# Swaps in a minibinder against ribonuclease P protein

The target is the ribonuclease P protein component from Spirochaetota.

Target sequence: MRRRSTENTQSGIQEERQDRSFPKSLRVRKTKEIDLIFEKGARFSCKGMRMHVLLKEGQESRVAFIAGRAFSGAVTRNRAKRLAREAWRHIRNSVKPGFDIVFVLYPGLETFVDCYSAMQYLLRKADLLL

Starting binder sequence: MITIGKKDGLYEVRVIVNGDLVDMVQGDTPLEAAQIYLEAVEVHIAELEKQEQSKEVKKELKEYKERKKQIKALIKELEAQ

This is the structural model for those sequences.
């Protein structure tokens, strides 16, 4: 069910309700930027997760999460992205600055622990941890 | 309940409960995978401890505390090799 009835809806409240625990400035959002990372970035893989990494000048590291085609639907895709964002929230302060990073997610990482561990492994393999 | 396998060139630490794979962690060595698992478990326990302690949360917390003990014992054994 959507929000409360239209009688009490105020449009300005919706943006203020968004939690900014993951700032927009630390996300890779533009299609051209993501395409460049796929094209030029170094690749690292394990079961359930692939990472592409591109060095960028003098910037904090930024991230994007993309669900691959193998998911059975939007619910499983959105859950995978949510787990990956939560894992990133715990790891991001240990990541070296200056990189644009894309995580491509596949089925097979069912728990927070699975997802955190895959991400930690890939970041260690790429020598991106402080 | 915790086993170590190798698949596609990576070591896997597998946690199996009643025949079901419940957690899986990858690494370049068994010790690396086990260490990553311990770290992930510790993070997860800390998050569970912040939540309201419903029956479901208490059960999951108990399960992960037991897994933490088991993986610490495995790490100790791997370090002795």
């Amino acid at each position: 069910m959507r929000r409360r009835s239209t009688e009490n809806t105020q449009s300005g409240i919706q943006e203020e309700r968004q939690d900014r625990s993951f700032p927009k400035s630390l996300r890779v959002r533009k299609t051209k930027e993501i395409d460049l990372i796929f094209e030029k970035g170094a690749r690292f893989s394990c079961k359930g997760m692939r990472m592409h990494v591109l060095l960028k000048e003098g910037q904090e590291s930024r991230v994007a999460f993309i669900a691959g085609r193998a998911f059975s639907g939007a619910v499983t895709r959105n859950r995978a992205k949510r787990l990956a964002r939560e894992a990133w929230r715990h790891i991001r302060n240990s990541v070296k600055p200056g990189f644009d990073i894309v995580f491509v997610l596949y089925p097979g990482l069912e728990t927070f622990v699975d997802c955190y561990s895959a991400m930690q492994y890939l970041l260690r393999k790429a020598d991106l941890l402080l | 309940m915790i086993t170590i396998g190798k698949k596609d060139g990576l070591y896997e630490v597998r946690v199996i409960v009643n025949g079901d794979l419940v957690d899986m962690v990858q690494g370049d060595t068994p010790l690396e995978a086990a260490q990553i698992y311990l770290e992930a478990v510790e993070v997860h326990i800390a998050e569970l401890e912040k939540q309201e302690q419903s029956k479901e949360v208490k059960k999951e917390l108990k399960e992960y505390k037991e897994r933490k003990k088991q993986i610490k014992a495995l790490i100790k054994e791997l370090e002795a090799q």

All structures and binding effects here are computed predictions that only experiments could confirm.

## Design 1: D28Y

Q: Each design alters the template, the best binder so far. Its loop residue D28 lies against the target's Y121, hydrogen bonds to it and forms a salt bridge with K125. What does tyrosine do here?

A: The design ranks far worse, and the model cannot place it reliably. Losing the charge that pairs with K125 is a likely cause.

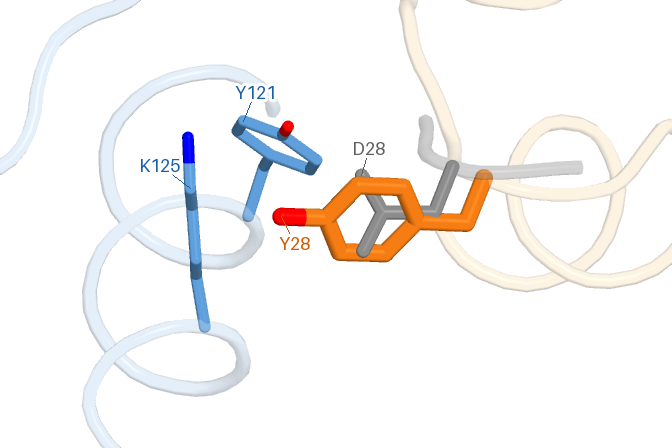
D28Y beside the target's Y121 and K125, with the old side chain gray, the new one orange and target residues blue. These views use one predicted model apiece and draw its polar contacts as dashes; only those that persist from model to model count as bonds in the text.

## Design 2: L10F

Q: The binder's L10, on strand 2, rests against the target's C46 and Y121. How does phenylalanine compare?

A: The modelled interaction gets much weaker. F10 makes no lasting target contact, so the rigid ring may not fit where leucine does.

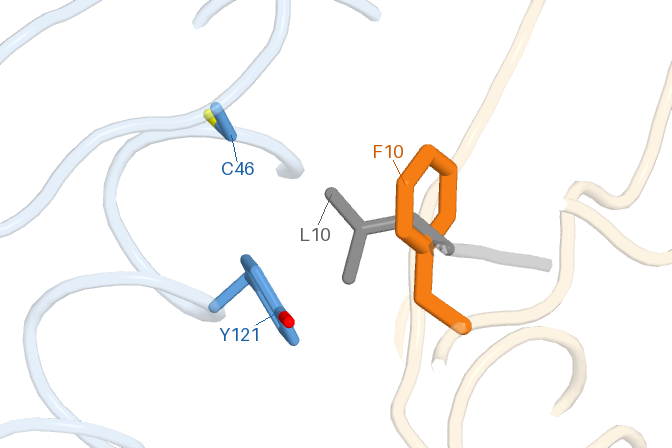
L10F with the target's C46 and Y121.

## Design 3: E32D

Q: E32, on the binder's helix 1, only grazes the target's Y121 and R124. What happens when it is shortened?

A: It ranks far worse. D32 still brushes Y121, and so small a contact change hardly explains the drop. Aspartate's poorer fit in helices may contribute.

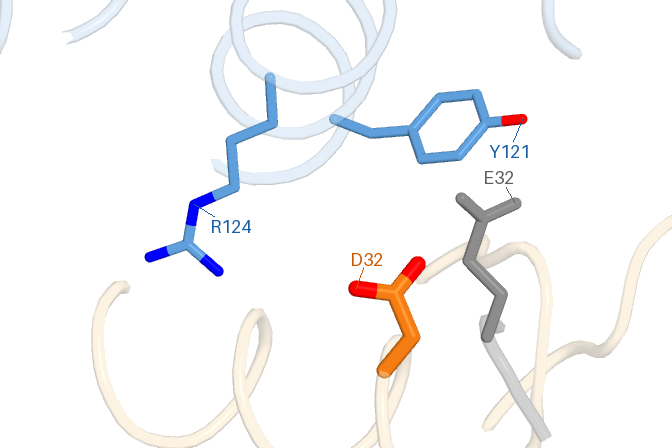
E32D with the target's Y121 and R124.

## Design 4: Q26D

Q: The binder's Q26, on strand 3, touches the target's C46 and K47 and hydrogen bonds to the K47 backbone. How does aspartate fare?

A: The design ranks far worse, with no dependable binding position. Aspartate is shorter and lacks glutamine's hydrogen bond donor, so it probably cannot keep the backbone link.

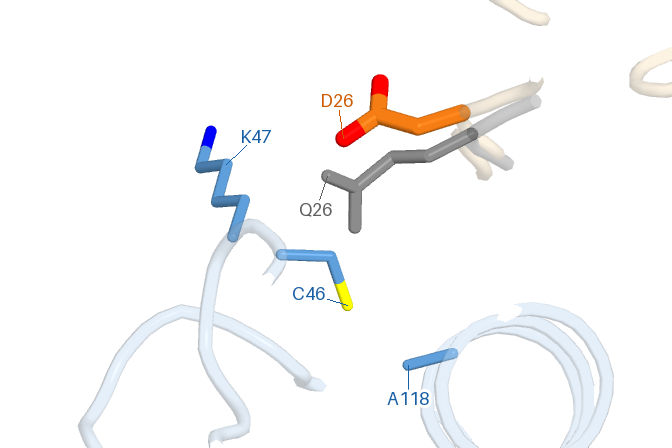
Q26D with the target's C46, K47 and A118.

## Design 5: M24F

Q: On binder strand 3, M24 leans on the target's K47 while its backbone hydrogen bonds to D114. What does a ring change?

A: The modelled interaction gets stronger, and this becomes the template. F24 keeps both contacts and also lies against the target's L109 and D114, plausibly burying more surface. Elsewhere, binder E47 gains a hydrogen bond to target H90, while binder L10 and Q26 lose some packing.

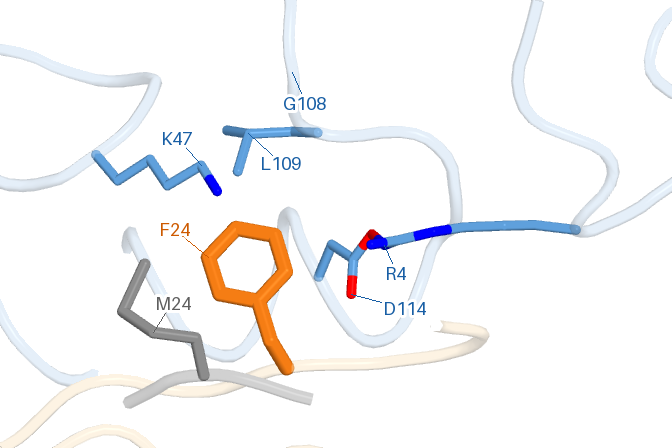
M24F with the target's K47, L109 and D114.

## Design 6: L21F, A40D and R67I

Q: The binder's L21 (strand 3) skims the target's R2, its A40 (helix 1) sits against V113 and Y116, and its R67 (helix 2) has no regular contact. What do these swaps do together?

A: They rank far worse, leaving the binder's placement uncertain. A40D is a natural suspect because it pushes a charge against nonpolar surface, but no swap is isolated.

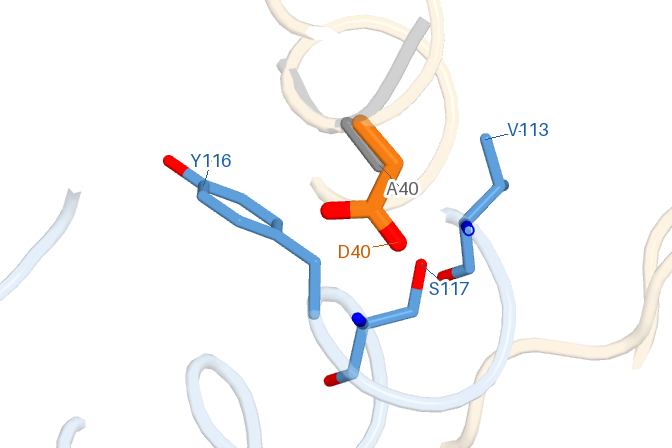
A40D laid onto the template's pose, with the target's V113, Y116 and S117.

## Design 7: F24G

Q: Binder F24 contacts the target's K47, L109 and D114, with a backbone hydrogen bond to the last. What if its side chain is removed?

A: The modelled interaction gets far weaker, and no trustworthy pose emerges. Glycine probably gives up the packing that methionine or phenylalanine supplies, and may loosen the strand.

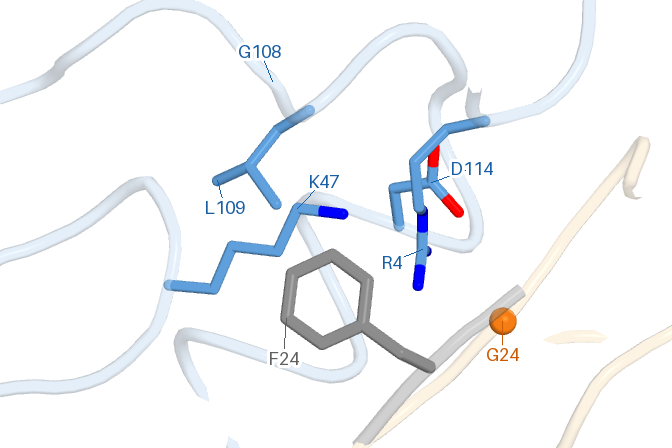
F24G with the target's K47, L109 and D114.

## Design 8: D28N

Q: The binder's D28 engages the target's Y121 and K125. How does asparagine, similar in shape but neutral, perform?

A: It ranks far worse. N28 still hydrogen bonds to Y121, but loses the packing against it and the salt bridge to K125. Together with D28Y, this suggests that the negative charge matters.

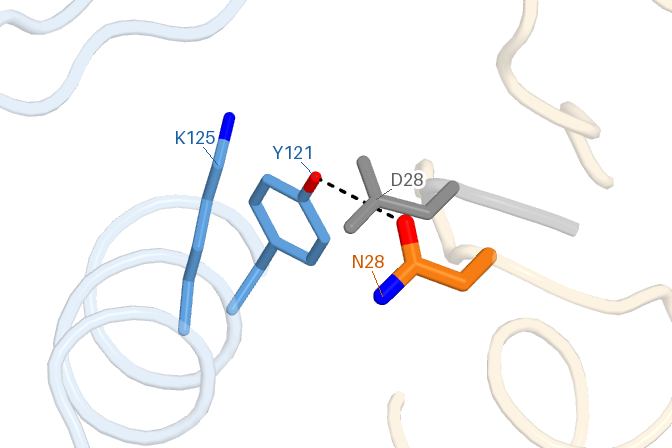
D28N with the target's Y121 and K125.

## Design 9: Q70K

Q: Q70, on the binder's helix 2, makes no consistent target contact. What does a positive charge do there?

A: The ranking is about the same, and the template stays. K70 is also off the interface, which probably explains the tolerance, although binder E47 loses its hydrogen bond to target H90.

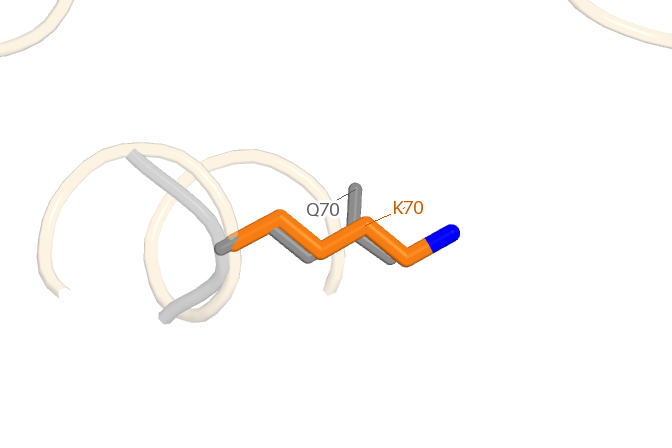
Q70K, with no target residue close enough to draw.

## Design 10: V22S

Q: The binder's V22, on strand 3, just brushes the target's T111. What follows from a small polar replacement?

A: The modelled interaction is essentially unchanged, so the swap is not kept. S22 grazes the target's T111 and D114, and binder Q26 regains packing with target C46 and K47. Position 22 seems peripheral.

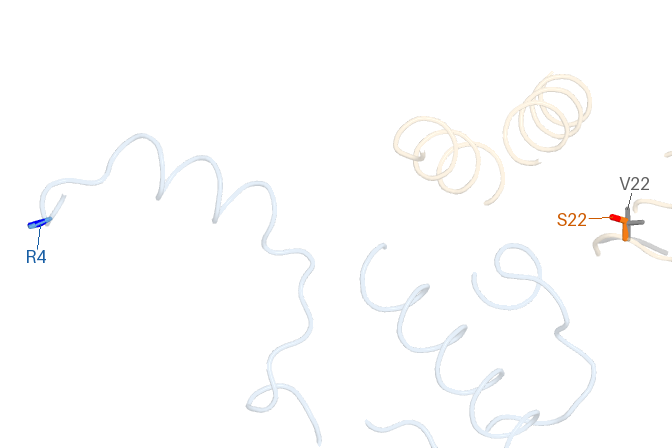
V22S with the target's R4.

## Design 11: E32D

Q: In the template carrying F24, binder E32 rests against the target's Y121. How does aspartate do in this setting?

A: The design ranks worse. D32 trades the Y121 contact for a salt bridge with the target's R124, and binder Q26 again recovers its packing. The new charge pair apparently cannot make up for a shorter side chain less suited to a helix.

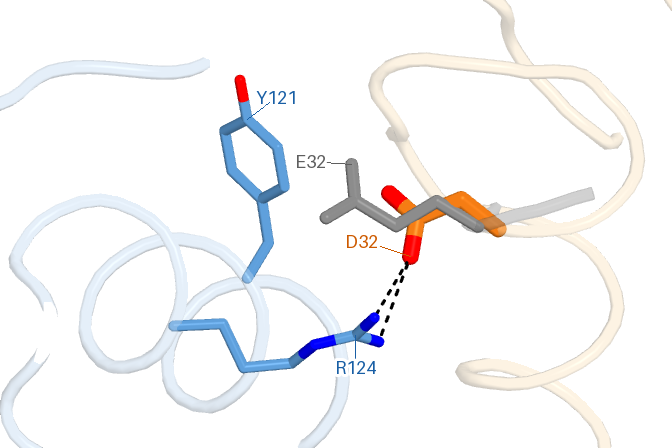
E32D with the target's Y121 and R124.

## Design 12: V43I

Q: V43, on binder helix 1, nestles among the target's H90, F112 and Y116. What does one more carbon do?

A: The modelled interaction gets weaker. I43 touches the same residues and binder Q26 regains packing, but binder E47 loses its hydrogen bond to H90. The extra bulk may nudge the helix out of position.

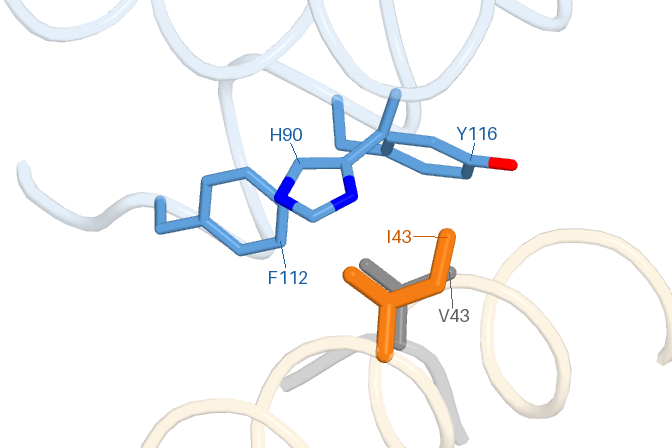
V43I with the target's H90, F112 and Y116.

## Design 13: D23E, F24M and Q70K

Q: On binder strand 3, D23 hydrogen bonds to the target's T111, touches V113 and lies near the like-charged D114. Binder F24 contacts target K47, L109 and D114, while binder Q70 makes no contact. How does this combination fare?

A: It ranks better, and all three swaps enter the template. E23 keeps aspartate's contacts, including the nearby like charge, and adds packing against the target's T111 and D114. M24 retains the K47 contact and backbone hydrogen bond, and K70 stays clear of the target.

Q70K alone is neutral and F24M undoes an earlier gain, so glutamate's longer reach is a plausible explanation, though it is never tested alone.

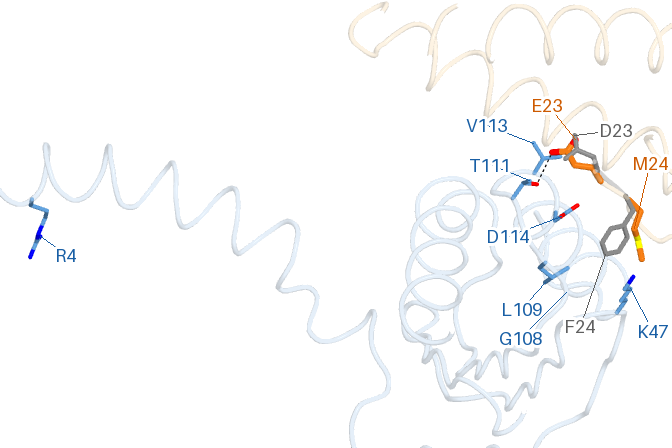
D23E and F24M with the target's K47, L109, T111, V113 and D114.

## Design 14: V25T

Q: The binder's V25, on strand 3, lies against the target's S117. What happens when a hydroxyl replaces one methyl group?

A: The modelled interaction gets stronger, and T25 joins the template. It keeps the packing and adds a hydrogen bond to S117, while binder E23 stops pressing against target D114. Threonine likely works by offering the serine a polar partner while preserving valine's strand-friendly branched shape.

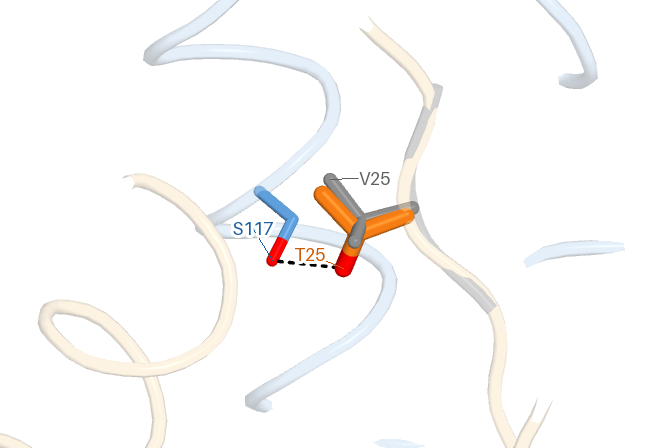
V25T with the target's S117.

## Design 15: L10I, E23R and D28Y

Q: Binder L10 now only grazes the target's Y121. Binder E23 contacts target T111 and V113, and binder D28 holds target Y121 and K125. What comes of swapping all three?

A: The design ranks far worse and finds no reliable pose. D28Y is harmful by itself and could account for this, so little can be concluded about the other swaps.

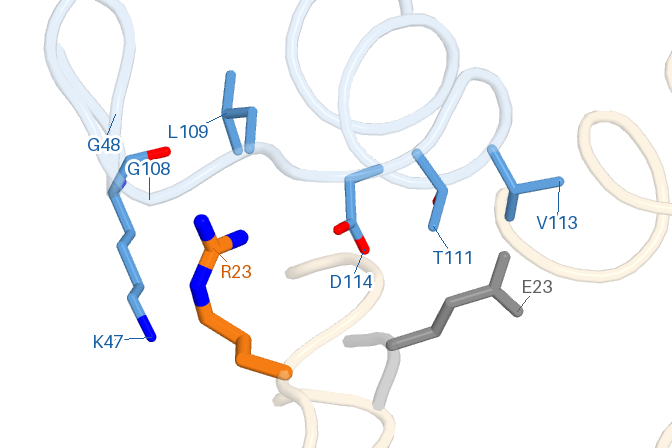
E23R laid onto the template's pose, with the target's T111, V113 and D114.

## Design 16: E32R, Y37E and A40P

Q: Along binder helix 1, E32 skims the target's Y121 and R124, Y37 touches V113, and A40 meets V113 and Y116. What is the effect of these swaps?

A: The modelled interaction gets much weaker, with no clear docking position. Proline may disrupt the helix, E37 puts charge beside the target's V113, and R32 could repel its R124. Their effects cannot be separated.

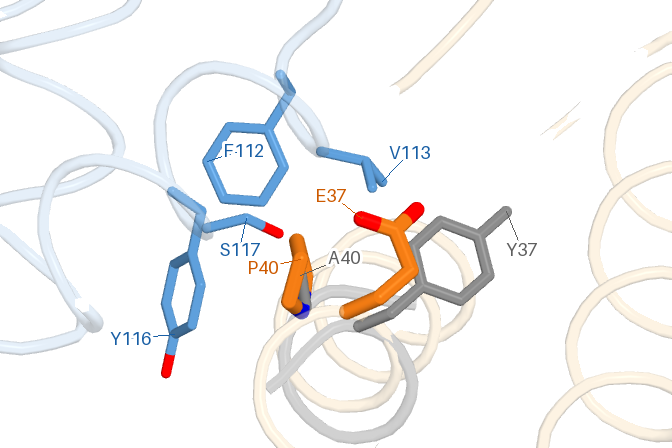
A40P and Y37E laid onto the template's pose, with the target's F112, V113, Y116 and S117.

## Design 17: I36S

Q: The binder's I36, on helix 1, fits against the target's S117, Q120, Y121 and R124. How does serine compare?

A: It ranks far worse. S36 makes only a hydrogen bond to R124, and binder D28 loses its packing against Y121. A small polar group probably cannot replace the broad contact of isoleucine.

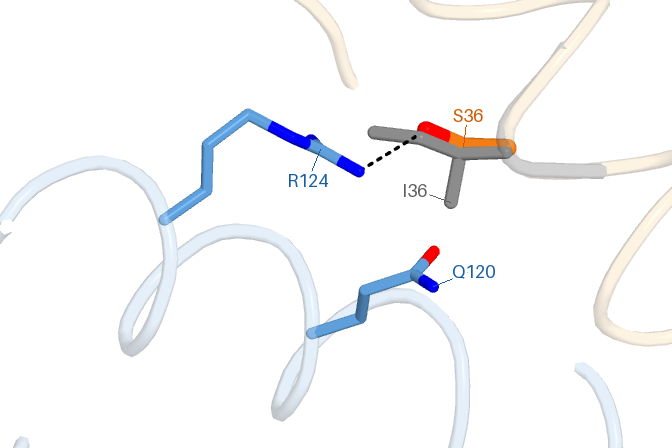
I36S with the target's Q120 and R124, the old binder laid onto the new pose.

## Design 18: E23N

Q: Binder E23 hydrogen bonds to the target's T111 and lies against T111 and V113. What does a shorter, neutral amide do?

A: The modelled interaction gets far weaker, and the pose becomes uncertain. Length alone is an unlikely reason, since the equally short aspartate supports a pose. The carboxylate may be the better hydrogen bond acceptor for T111.

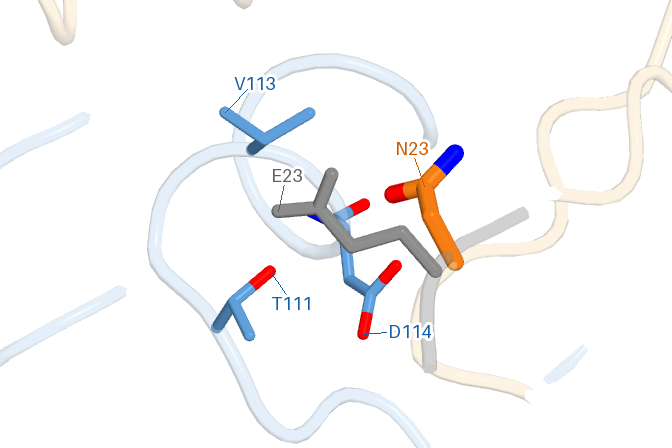
E23N laid onto the template's pose, with the target's T111, V113 and D114.

## Design 19: E23Y

Q: How does tyrosine fare in place of binder E23, against the target's T111 and V113?

A: This design ranks far worse and cannot be placed with confidence. The ring may crowd the site and, like asparagine, it lacks a carboxylate.

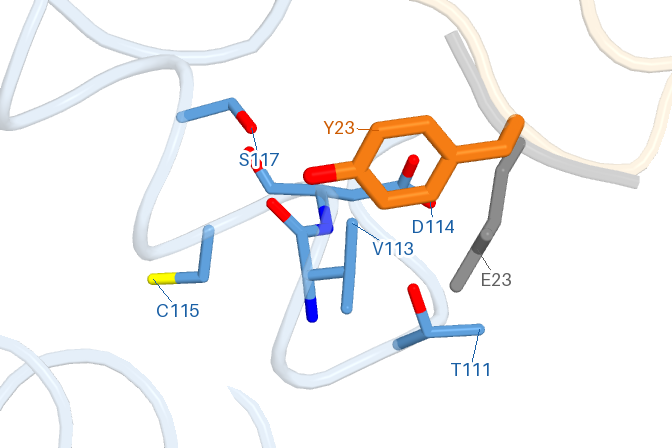
E23Y laid onto the template's pose, with the target's T111, V113, D114 and S117.

## What the target wants from a binder

The best binder is design 14, which differs from the start by D23E, V25T and Q70K. It ranks far better than the starting binder, and its predicted interface is confident.

Final binder sequence: MITIGKKDGLYEVRVIVNGDLVEMTQGDTPLEAAQIYLEAVEVHIAELEKQEQSKEVKKELKEYKERKKKIKALIKELEAQ

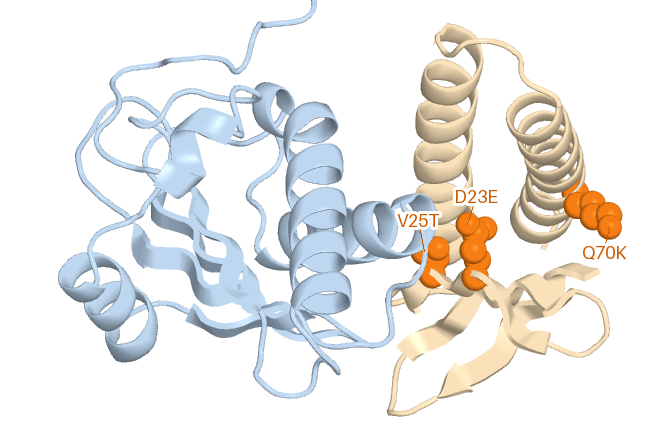
The final complex, with the target pale blue, the binder pale orange and side chains that differ from the start as orange spheres.

The predictions favor a binder that covers the target's helix from F112 to K125 with strand 3, the following loop and helix 1. On the strand, they favor an acid at 23 for the target's T111, a sizeable nonpolar side chain at 24, threonine at 25 for its S117, and glutamine at 26 for its K47 backbone. In the loop, they favor aspartate at 28, paired with the target's Y121 and K125.

On helix 1, the predictions favor isoleucine at 36 for broad packing, valine over isoleucine at 43, and glutamate over aspartate at 32. Binder Y37, A40, V41 and H44, with Y64 from helix 2, surround the target's V113. Binder E39 and E47 form salt bridges with target R124 and R89, respectively. None of these surrounding or bridging residues is swapped alone, so their roles rest mainly on the modelled contacts.

The predictions disfavor removing the acids at binder positions 23 and 28, cutting 24 or 36 down to a tiny residue, and placing phenylalanine at 10 or aspartate at 26. Charge or proline at 40 is suspect, though tested only in combination. Positions 22 and 70 tolerate the swaps tried.